Client: I have a cytosolic protein from Roseomonas as my target, possibly just one domain of it, and a 63-residue minibinder.

Target: MHDARQRTCQRRRVWSLSPVENLMLWSMRAWVLDRFHGIALAEEIEEAMDAIGAPGAMRPLDAMMGALNGGAVRLIEVNCVCCEEVSPDELALLECLALAQRDRPAEAARRLAGLAMPHTLEECVRAIQPLARQLLRAGHGLPLRAGGGGGVVVPFEARPAASPTLH

Starting design: MKSRFEKIGDKDIDKIEDFMEEHPEEFKEIKENWEEYKKDPEILIMLVILIISILLPKKYFRR

A model of the two together, with the target as the first chain:
């Protein structure tokens, strides 16, 4: 018997995500646990990211998630690390990261529309861009699943770090 | 660069495969790409983290 979860409901399960999407999802969920629930996970996030070629990732992650939390205009649904379902807000965050990797920051911010005021969302995208680029340079592209082309993975051309330094 | 994840070996691959076999409705995307993913130690690190997070459902806060 096929899965009773019909395409029209399209509840994403973590099992349908690529490995890099799952790492980023875990990192955002772990950030919430570390920040708000007394479960110290910051070192685990940093170590995991360092191991896959993104050393220092906790700083841009903390800046993005902190700005989002501080500017949110509604509750943002970030599930527990053990949750098998991907919330619509979590999916939006993953797609935002994928757009940031492709140098589409205005679209990345618009993907988060409704979570915070536009200037907050632009700040979040700016904060995460160094990590997005770092992951891409390490060979870890997030697929772009922009709202429902049935999970179509859009190929991505690698983009080198063109600027001498990024502040 | 120093990491506890620096070396993923055949034992780690075997553990991932065993775990995926125990969960037939899970890991469908990963199973479909497994032959390519298991050649990439950084992907294997990401998969270990995913598996560990599933195993920690009740112990991490609020109790």
């Amino acid at each position: 018997m096929h899965d009773a979860r019909q395409r029209t409901c399209q509840r994403r399960r973590v099992w349908s995500l690529s490995p890099v999407e799952n790492l980023m999802l875990w990192s955002m969920r772990a950030w919430v646990l570390d920040r708000f629930h007394g479960i110290a996970l910051a070192e685990e996030i940093e170590e995991a990211m360092d191991a896959i070629g993104a050393p220092g990732a906790m700083r841009p992650l903390d800046a993005m998630m902190g700005a989002l939390n501080g500017g949110a205009v509604r509750l943002i649904e970030v599930n527990c690390v053990c949750c098998e379902e991907v919330s619509p807000d979590e999916l939006a965050l993953l797609e935002c990261l994928a757009l940031a990797q492709r140098d589409r920051p205005a679209e990345a911010a618009r993907r988060l529309a409704g979570l915070a005021m536009p200037h907050t969302l632009e700040e979040c995208v700016r904060a995460i861009q160094p990590l997005a680029r770092q992951l891409l340079r390490a060979g870890h592209g997030l697929p772009l699943r922009a709202g429902g082309g049935g999970g179509v993975v859009v190929p991505f051309e690698a983009r080198p770090a063109a600027s001498p330094t990024l502040h | 660069m120093k990491s506890r994840f620096e070396k993923i070996g055949d034992k780690d691959i075997d553990k991932i495969e065993d775990f995926m076999e125990e969960h037939p409705e899970e890991f469908k995307e990963i199973k479909e790409n497994w032959e390519e993913y298991k050649k990439d130690p950084e992907i294997l690190i990401m998969l270990v983290i995913l598996i560990i997070s599933i195993l920690l459902p009740k112990k991490y806060f609020r109790r």

How does the binder sit?

Consultant: Mainly along its third helix. Binder Met46 lies against target Pro19, Val20, Leu23, Ile52 and His140, while Ile45, Ile49 and Leu50 reach target Ala51, Trp26 and Trp15, respectively. The second helix also meets target Trp15, and loops near both ends add contacts. Every structure and effect here is computed, not measured.

Client: What does E42M do to the binder?

Consultant: It ranks lower than the starting design, our parent. Binder Glu42 rests against target Ile52 and hydrogen-bonds to His140. Methionine cannot keep that bond, but the mutant has no reliable placement, so the cause is uncertain.

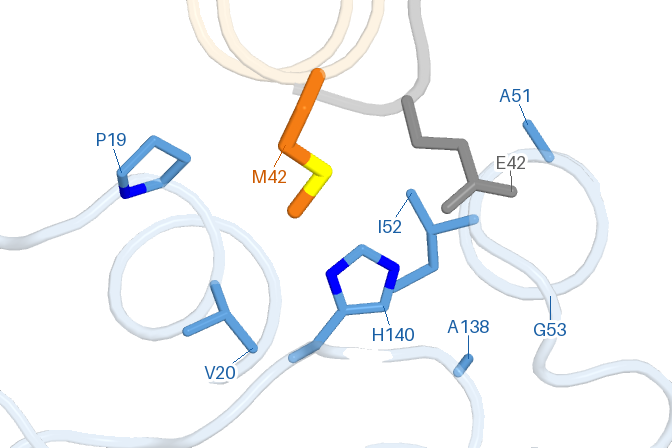
E42M near target Ile52 and His140, with the old side chain gray, the new one orange and target residues blue. Only one of the repeated predictions is pictured each time, with dashes for its possible hydrogen bonds; some don't hold up in repeat predictions, and the text doesn't count them.

Client: And S3W+E26W?

Consultant: Predicted binding is reduced. In the parent, loop residue Ser3 grazes target Glu47, and Glu26 in the second helix leans on target Trp15. Two bulky rings may be hard to accommodate, though the mutant's position is too uncertain to tell.

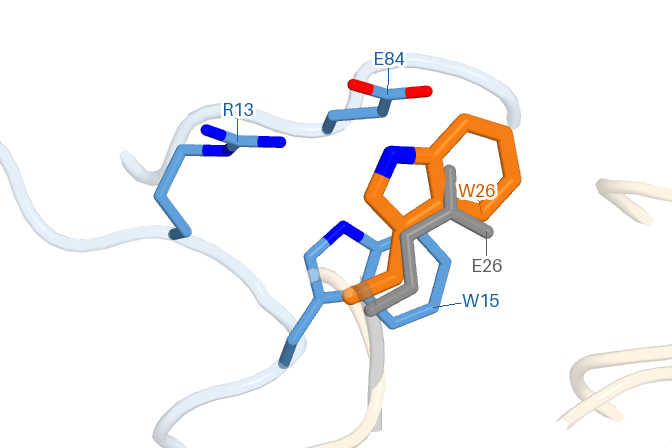
E26W overlaid on the parent's pose, near target Arg13, Trp15 and Glu84.

Client: What about S3Q+S53V?

Consultant: Predicted affinity falls, and no clear binding mode emerges. Binder Ser53, in the third helix, lightly touches target Trp26, Val81 and Cys82. Valine trades its hydroxyl for branched bulk, but the longer glutamine at position 3 could also be responsible.

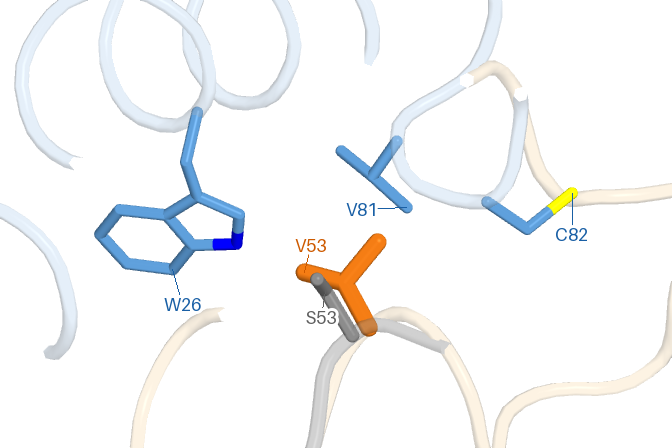
S53V overlaid on the parent's pose, near target Trp26, Val81 and Cys82.

Client: How does F27V+S53A fare?

Consultant: It is expected to be a weaker binder, with no settled placement. Valine removes the second-helix ring that meets target Trp15, and alanine removes the hydroxyl near target Trp26. Either loss could matter.

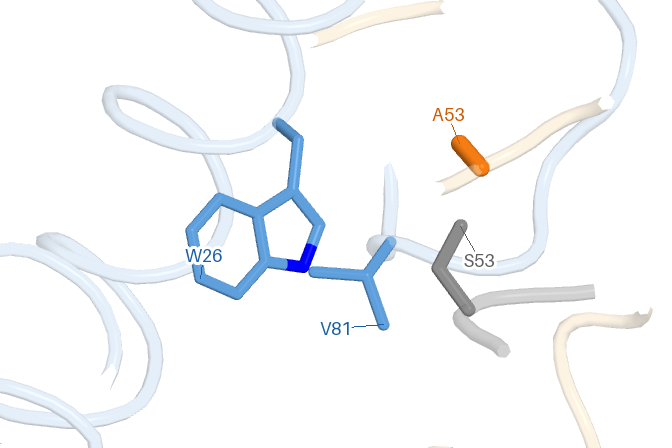
S53A overlaid on the parent's pose, near target Trp26 and Val81.

Client: And F27L+Y60M?

Consultant: This mutant ranks lower and cannot be placed reliably. Binder Tyr60, in the tail, only brushes target Cys82. Both replacements of Phe27 accompany a drop, suggesting that its ring suits target Trp15, although neither is tested alone.

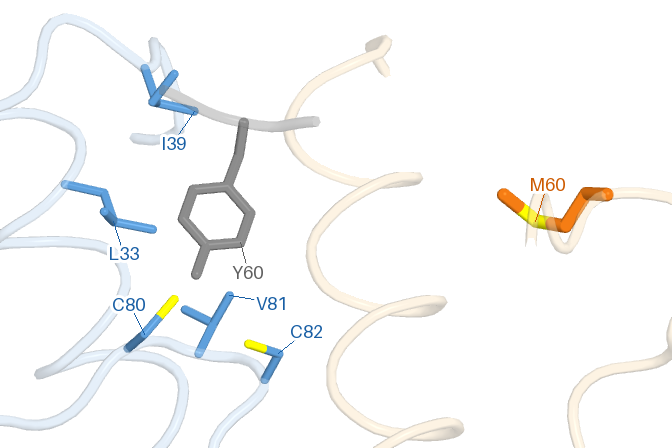
Y60M overlaid on the parent's pose, near target Ile39, Val81 and Cys82.

Client: What happens with E42A+Y60L?

Consultant: Predicted binding is improved, making this the new parent. Binder Ala42 keeps the contact with target Ile52 but gives up His140, and Leu60 has no lasting partner. The hydrogen bond therefore looks dispensable. A small side chain may suit position 42 better than methionine, but the two mutations share the credit.

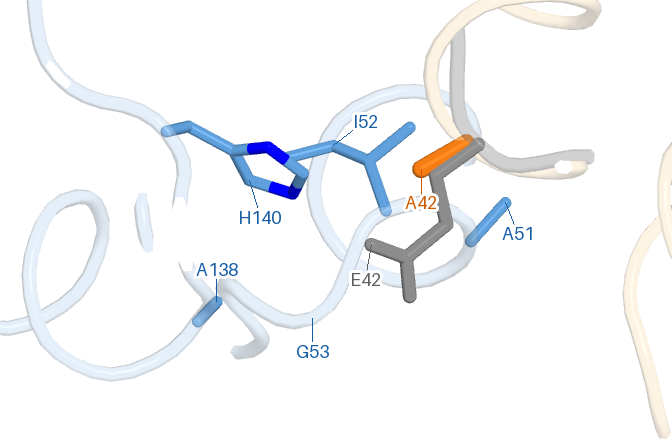
E42A near target Ala51, Ile52 and His140.

Client: What does R4Y do?

Consultant: Predicted affinity is lower. The parent's Arg4, in the opening loop, forms a salt bridge with target Glu47. Uncharged tyrosine loses it and finds no consistent contact in exchange.

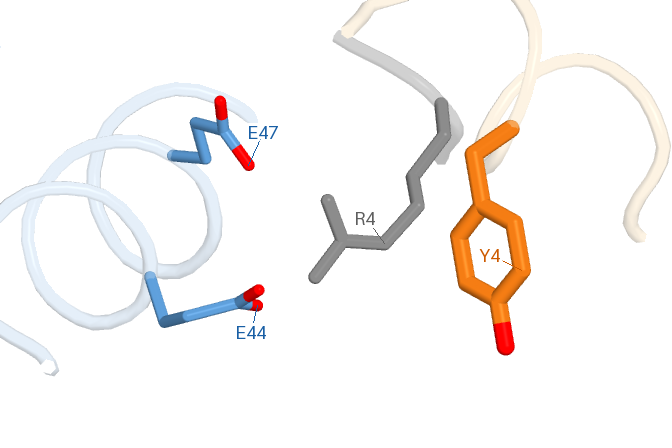
R4Y near target Glu44 and Glu47.

Client: And R4A?

Consultant: It ranks lower too, without a dependable pose. Since a large and a small neutral residue both fall short, the positive charge facing target Glu47 is probably what counts.

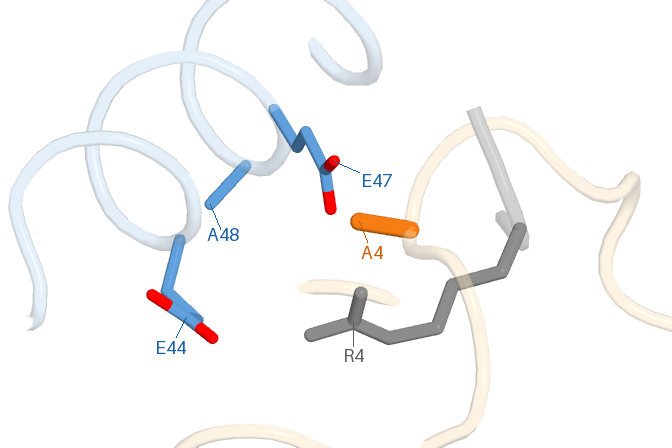
R4A near target Glu44, Glu47 and Ala48.

Client: What about F19E?

Consultant: Predicted affinity rises sharply, and this becomes the parent. Binder position 19, in the first helix, has no regular target contact with either side chain. Elsewhere, binder Leu50 gains contact with target Trp15, and Ile54 with target Cys82 and Glu84. The effect seems indirect, perhaps through how the binder's helices settle together.

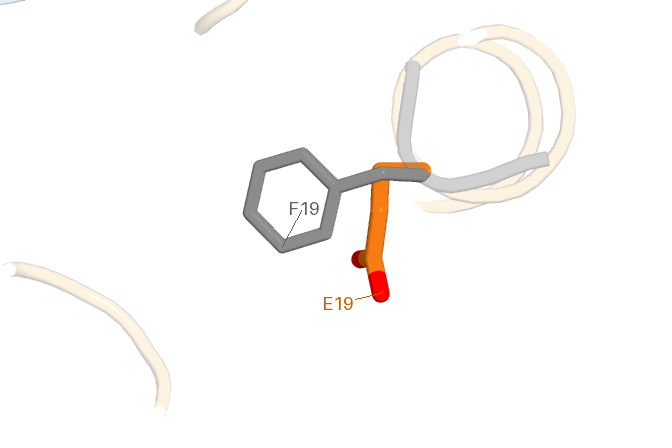
F19E, with no target residue close enough to draw.

Client: How does I43V+K58H do?

Consultant: Predicted binding is greatly reduced, and the placement becomes uncertain. Valine shortens a third-helix side chain resting on target Pro19. Histidine, mostly uncharged, replaces the loop lysine that pairs with target Glu84. Their effects cannot be separated.

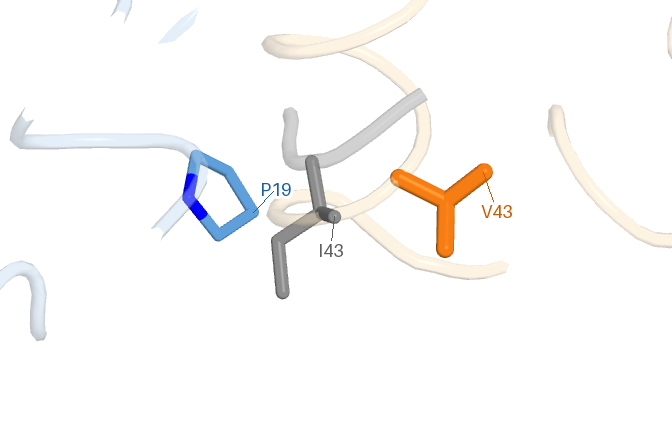
I43V beside target Pro19.

Client: And E29R+L47V?

Consultant: It ranks far lower, with no trustworthy pose. Binder Glu29, in the second helix, skims target Trp15 through Pro19, while Leu47, in the third, sits against Pro19. Reversing the charge or shortening the hydrophobic side chain could disturb that patch.

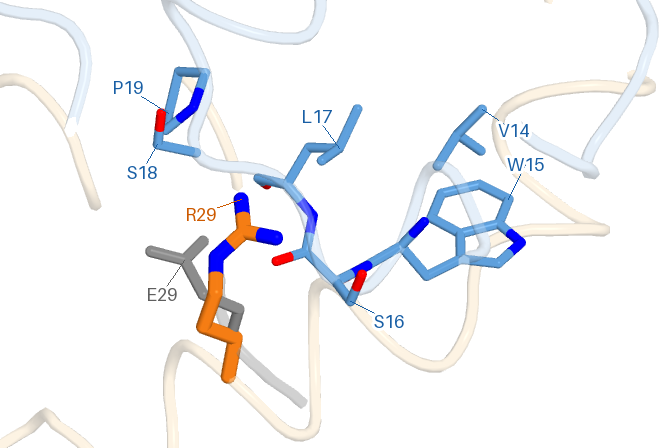
E29R overlaid on the parent's pose, near target Val14 through Pro19.

Client: What does E6K do?

Consultant: Predicted affinity falls steeply. Neither glutamate nor lysine at this binder loop position stays in touch with the target, so the contacts offer no explanation.

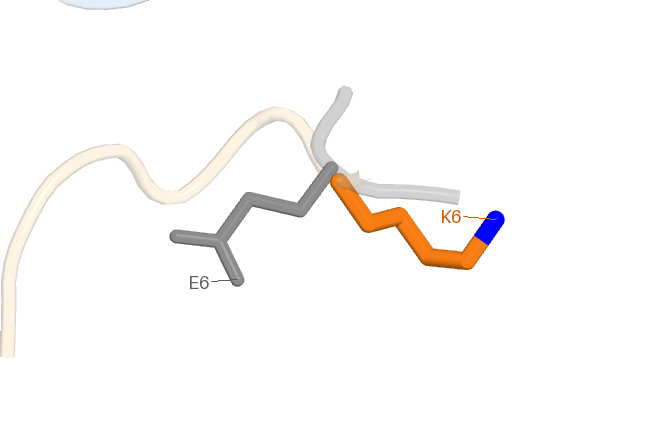
E6K, with no target residue close enough to draw.

Client: What about A42K+K58L?

Consultant: A much weaker binder is expected. Binder Lys42 reaches target His140 as well as Ile52, but Leu58 loses the salt bridge to target Glu84. New contacts appear from binder Glu29, Ile51 and Ser53 to target Ser18, Trp15 and Trp26, respectively, so added contacts need not help. Lysine may be too long or too charged for position 42, though it is not tested alone.

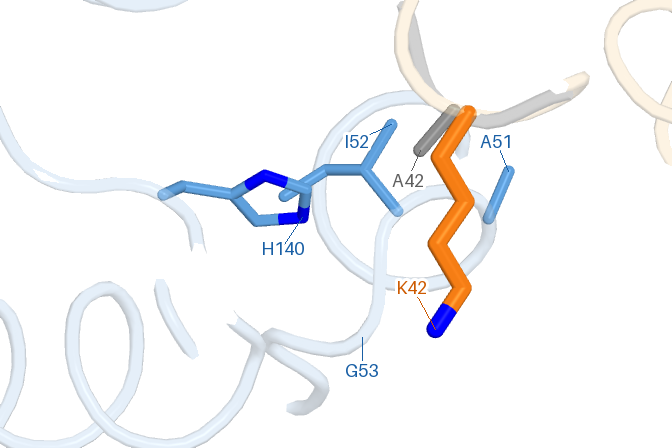
A42K near target Ala51, Ile52 and His140.

Client: And L55F+L56D?

Consultant: It ranks higher and takes over as parent. Neither leucine has a persistent target contact. Now binder Phe55, ending the third helix, meets target Trp15, while Asp56 stays free of the target. Binder Ser53 gains a hydrogen bond to target Trp26, and Phe61 a contact with target Ile39. Aromatic packing plausibly helps, though Asp56 may contribute. The salt bridge from binder Lys58 to target Glu84 disappears, so it seems inessential.

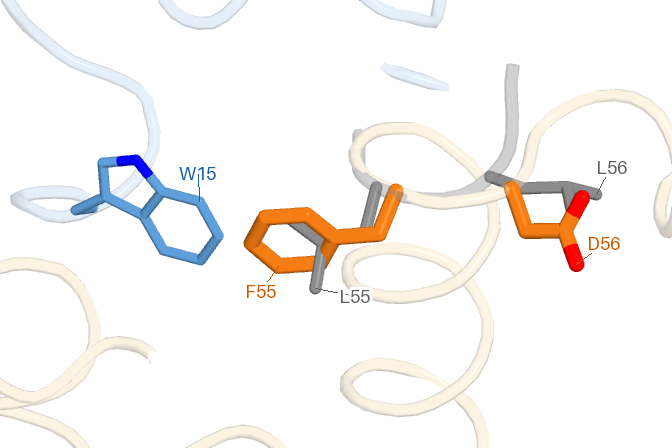
L55F+L56D beside target Trp15.

Client: What happens with R62K?

Consultant: Predicted binding is essentially unchanged, and the parent stays. Binder Arg62, in the tail, lies against target Glu43 and forms a salt bridge with it. Lysine keeps the charge but not the contact, suggesting that this pairing adds little.

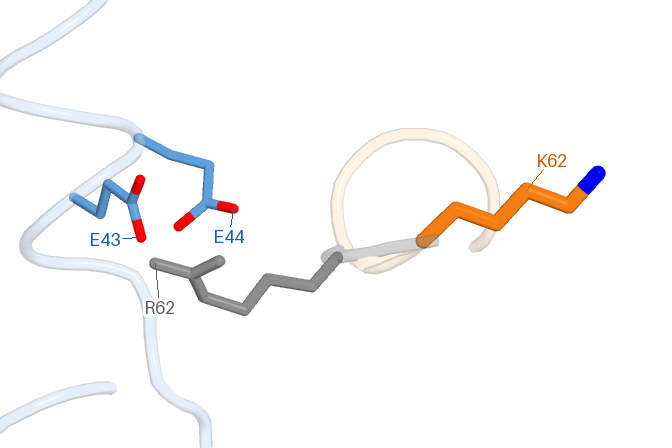
R62K near target Glu43 and Glu44.

Client: And E29L+I54E?

Consultant: Predicted affinity is far lower, and the pose is unresolved. Binder Glu29 only grazes target Trp15 and Ser16, whereas Ile54 nestles against target Trp15, Cys82 and Glu84. Glutamate there would put a negative charge beside hydrophobic groups and another acid. That is a plausible cause, but Leu29 cannot be excluded.

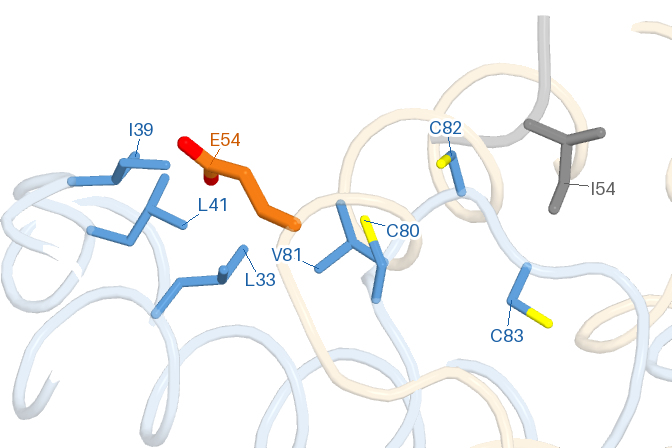
I54E overlaid on the parent's pose, near target Ile39, Val81 and Cys82.

Client: Which design comes out best overall?

Consultant: The one carrying F19E+E42A+L55F+L56D+Y60L, which ranks far higher than the start and has a confidently predicted interface.

Final design: MKSRFEKIGDKDIDKIEDEMEEHPEEFKEIKENWEEYKKDPAILIMLVILIISIFDPKKLFRR

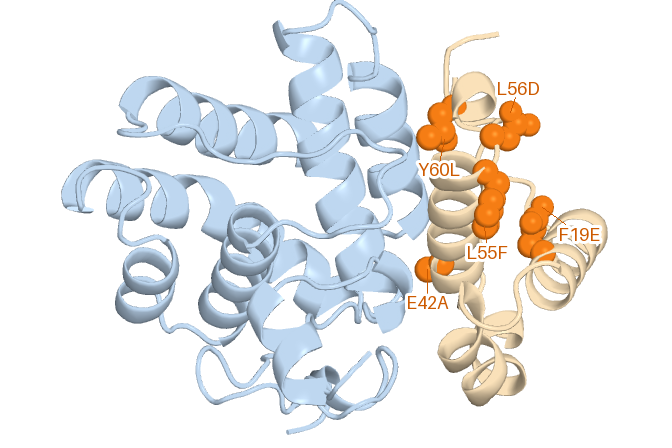
The whole final complex, with the target pale blue, the binder pale orange and side chains that differ from the start as orange spheres.

Client: So what does this target want from a binder?

Consultant: The predictions favor a hydrophobic helix face. Binder Ile43, Met46 and Leu47 cover target Pro19, Ile45 meets Ala51 and Ile52, and Ile49 meets Trp26. Around target Trp15, they favor aromatic side chains at binder positions 27 and 55 and aliphatic ones at 50 and 54. The best design also has a small residue at 42 and a serine at 53 that hydrogen-bonds to target Trp26. Much of this rests on modelled contacts or paired mutations.

Single mutations support arginine at binder position 4, which pairs with target Glu44 in the final design, and glutamates at 6 and 19, despite their lack of direct contact. The salt bridges from binder positions 58 and 62 look optional. The predictions argue against neutralizing position 4 or putting lysine at 6 and, more tentatively, against long side chains at 42, trimming those on target Pro19, or placing an acid at 54.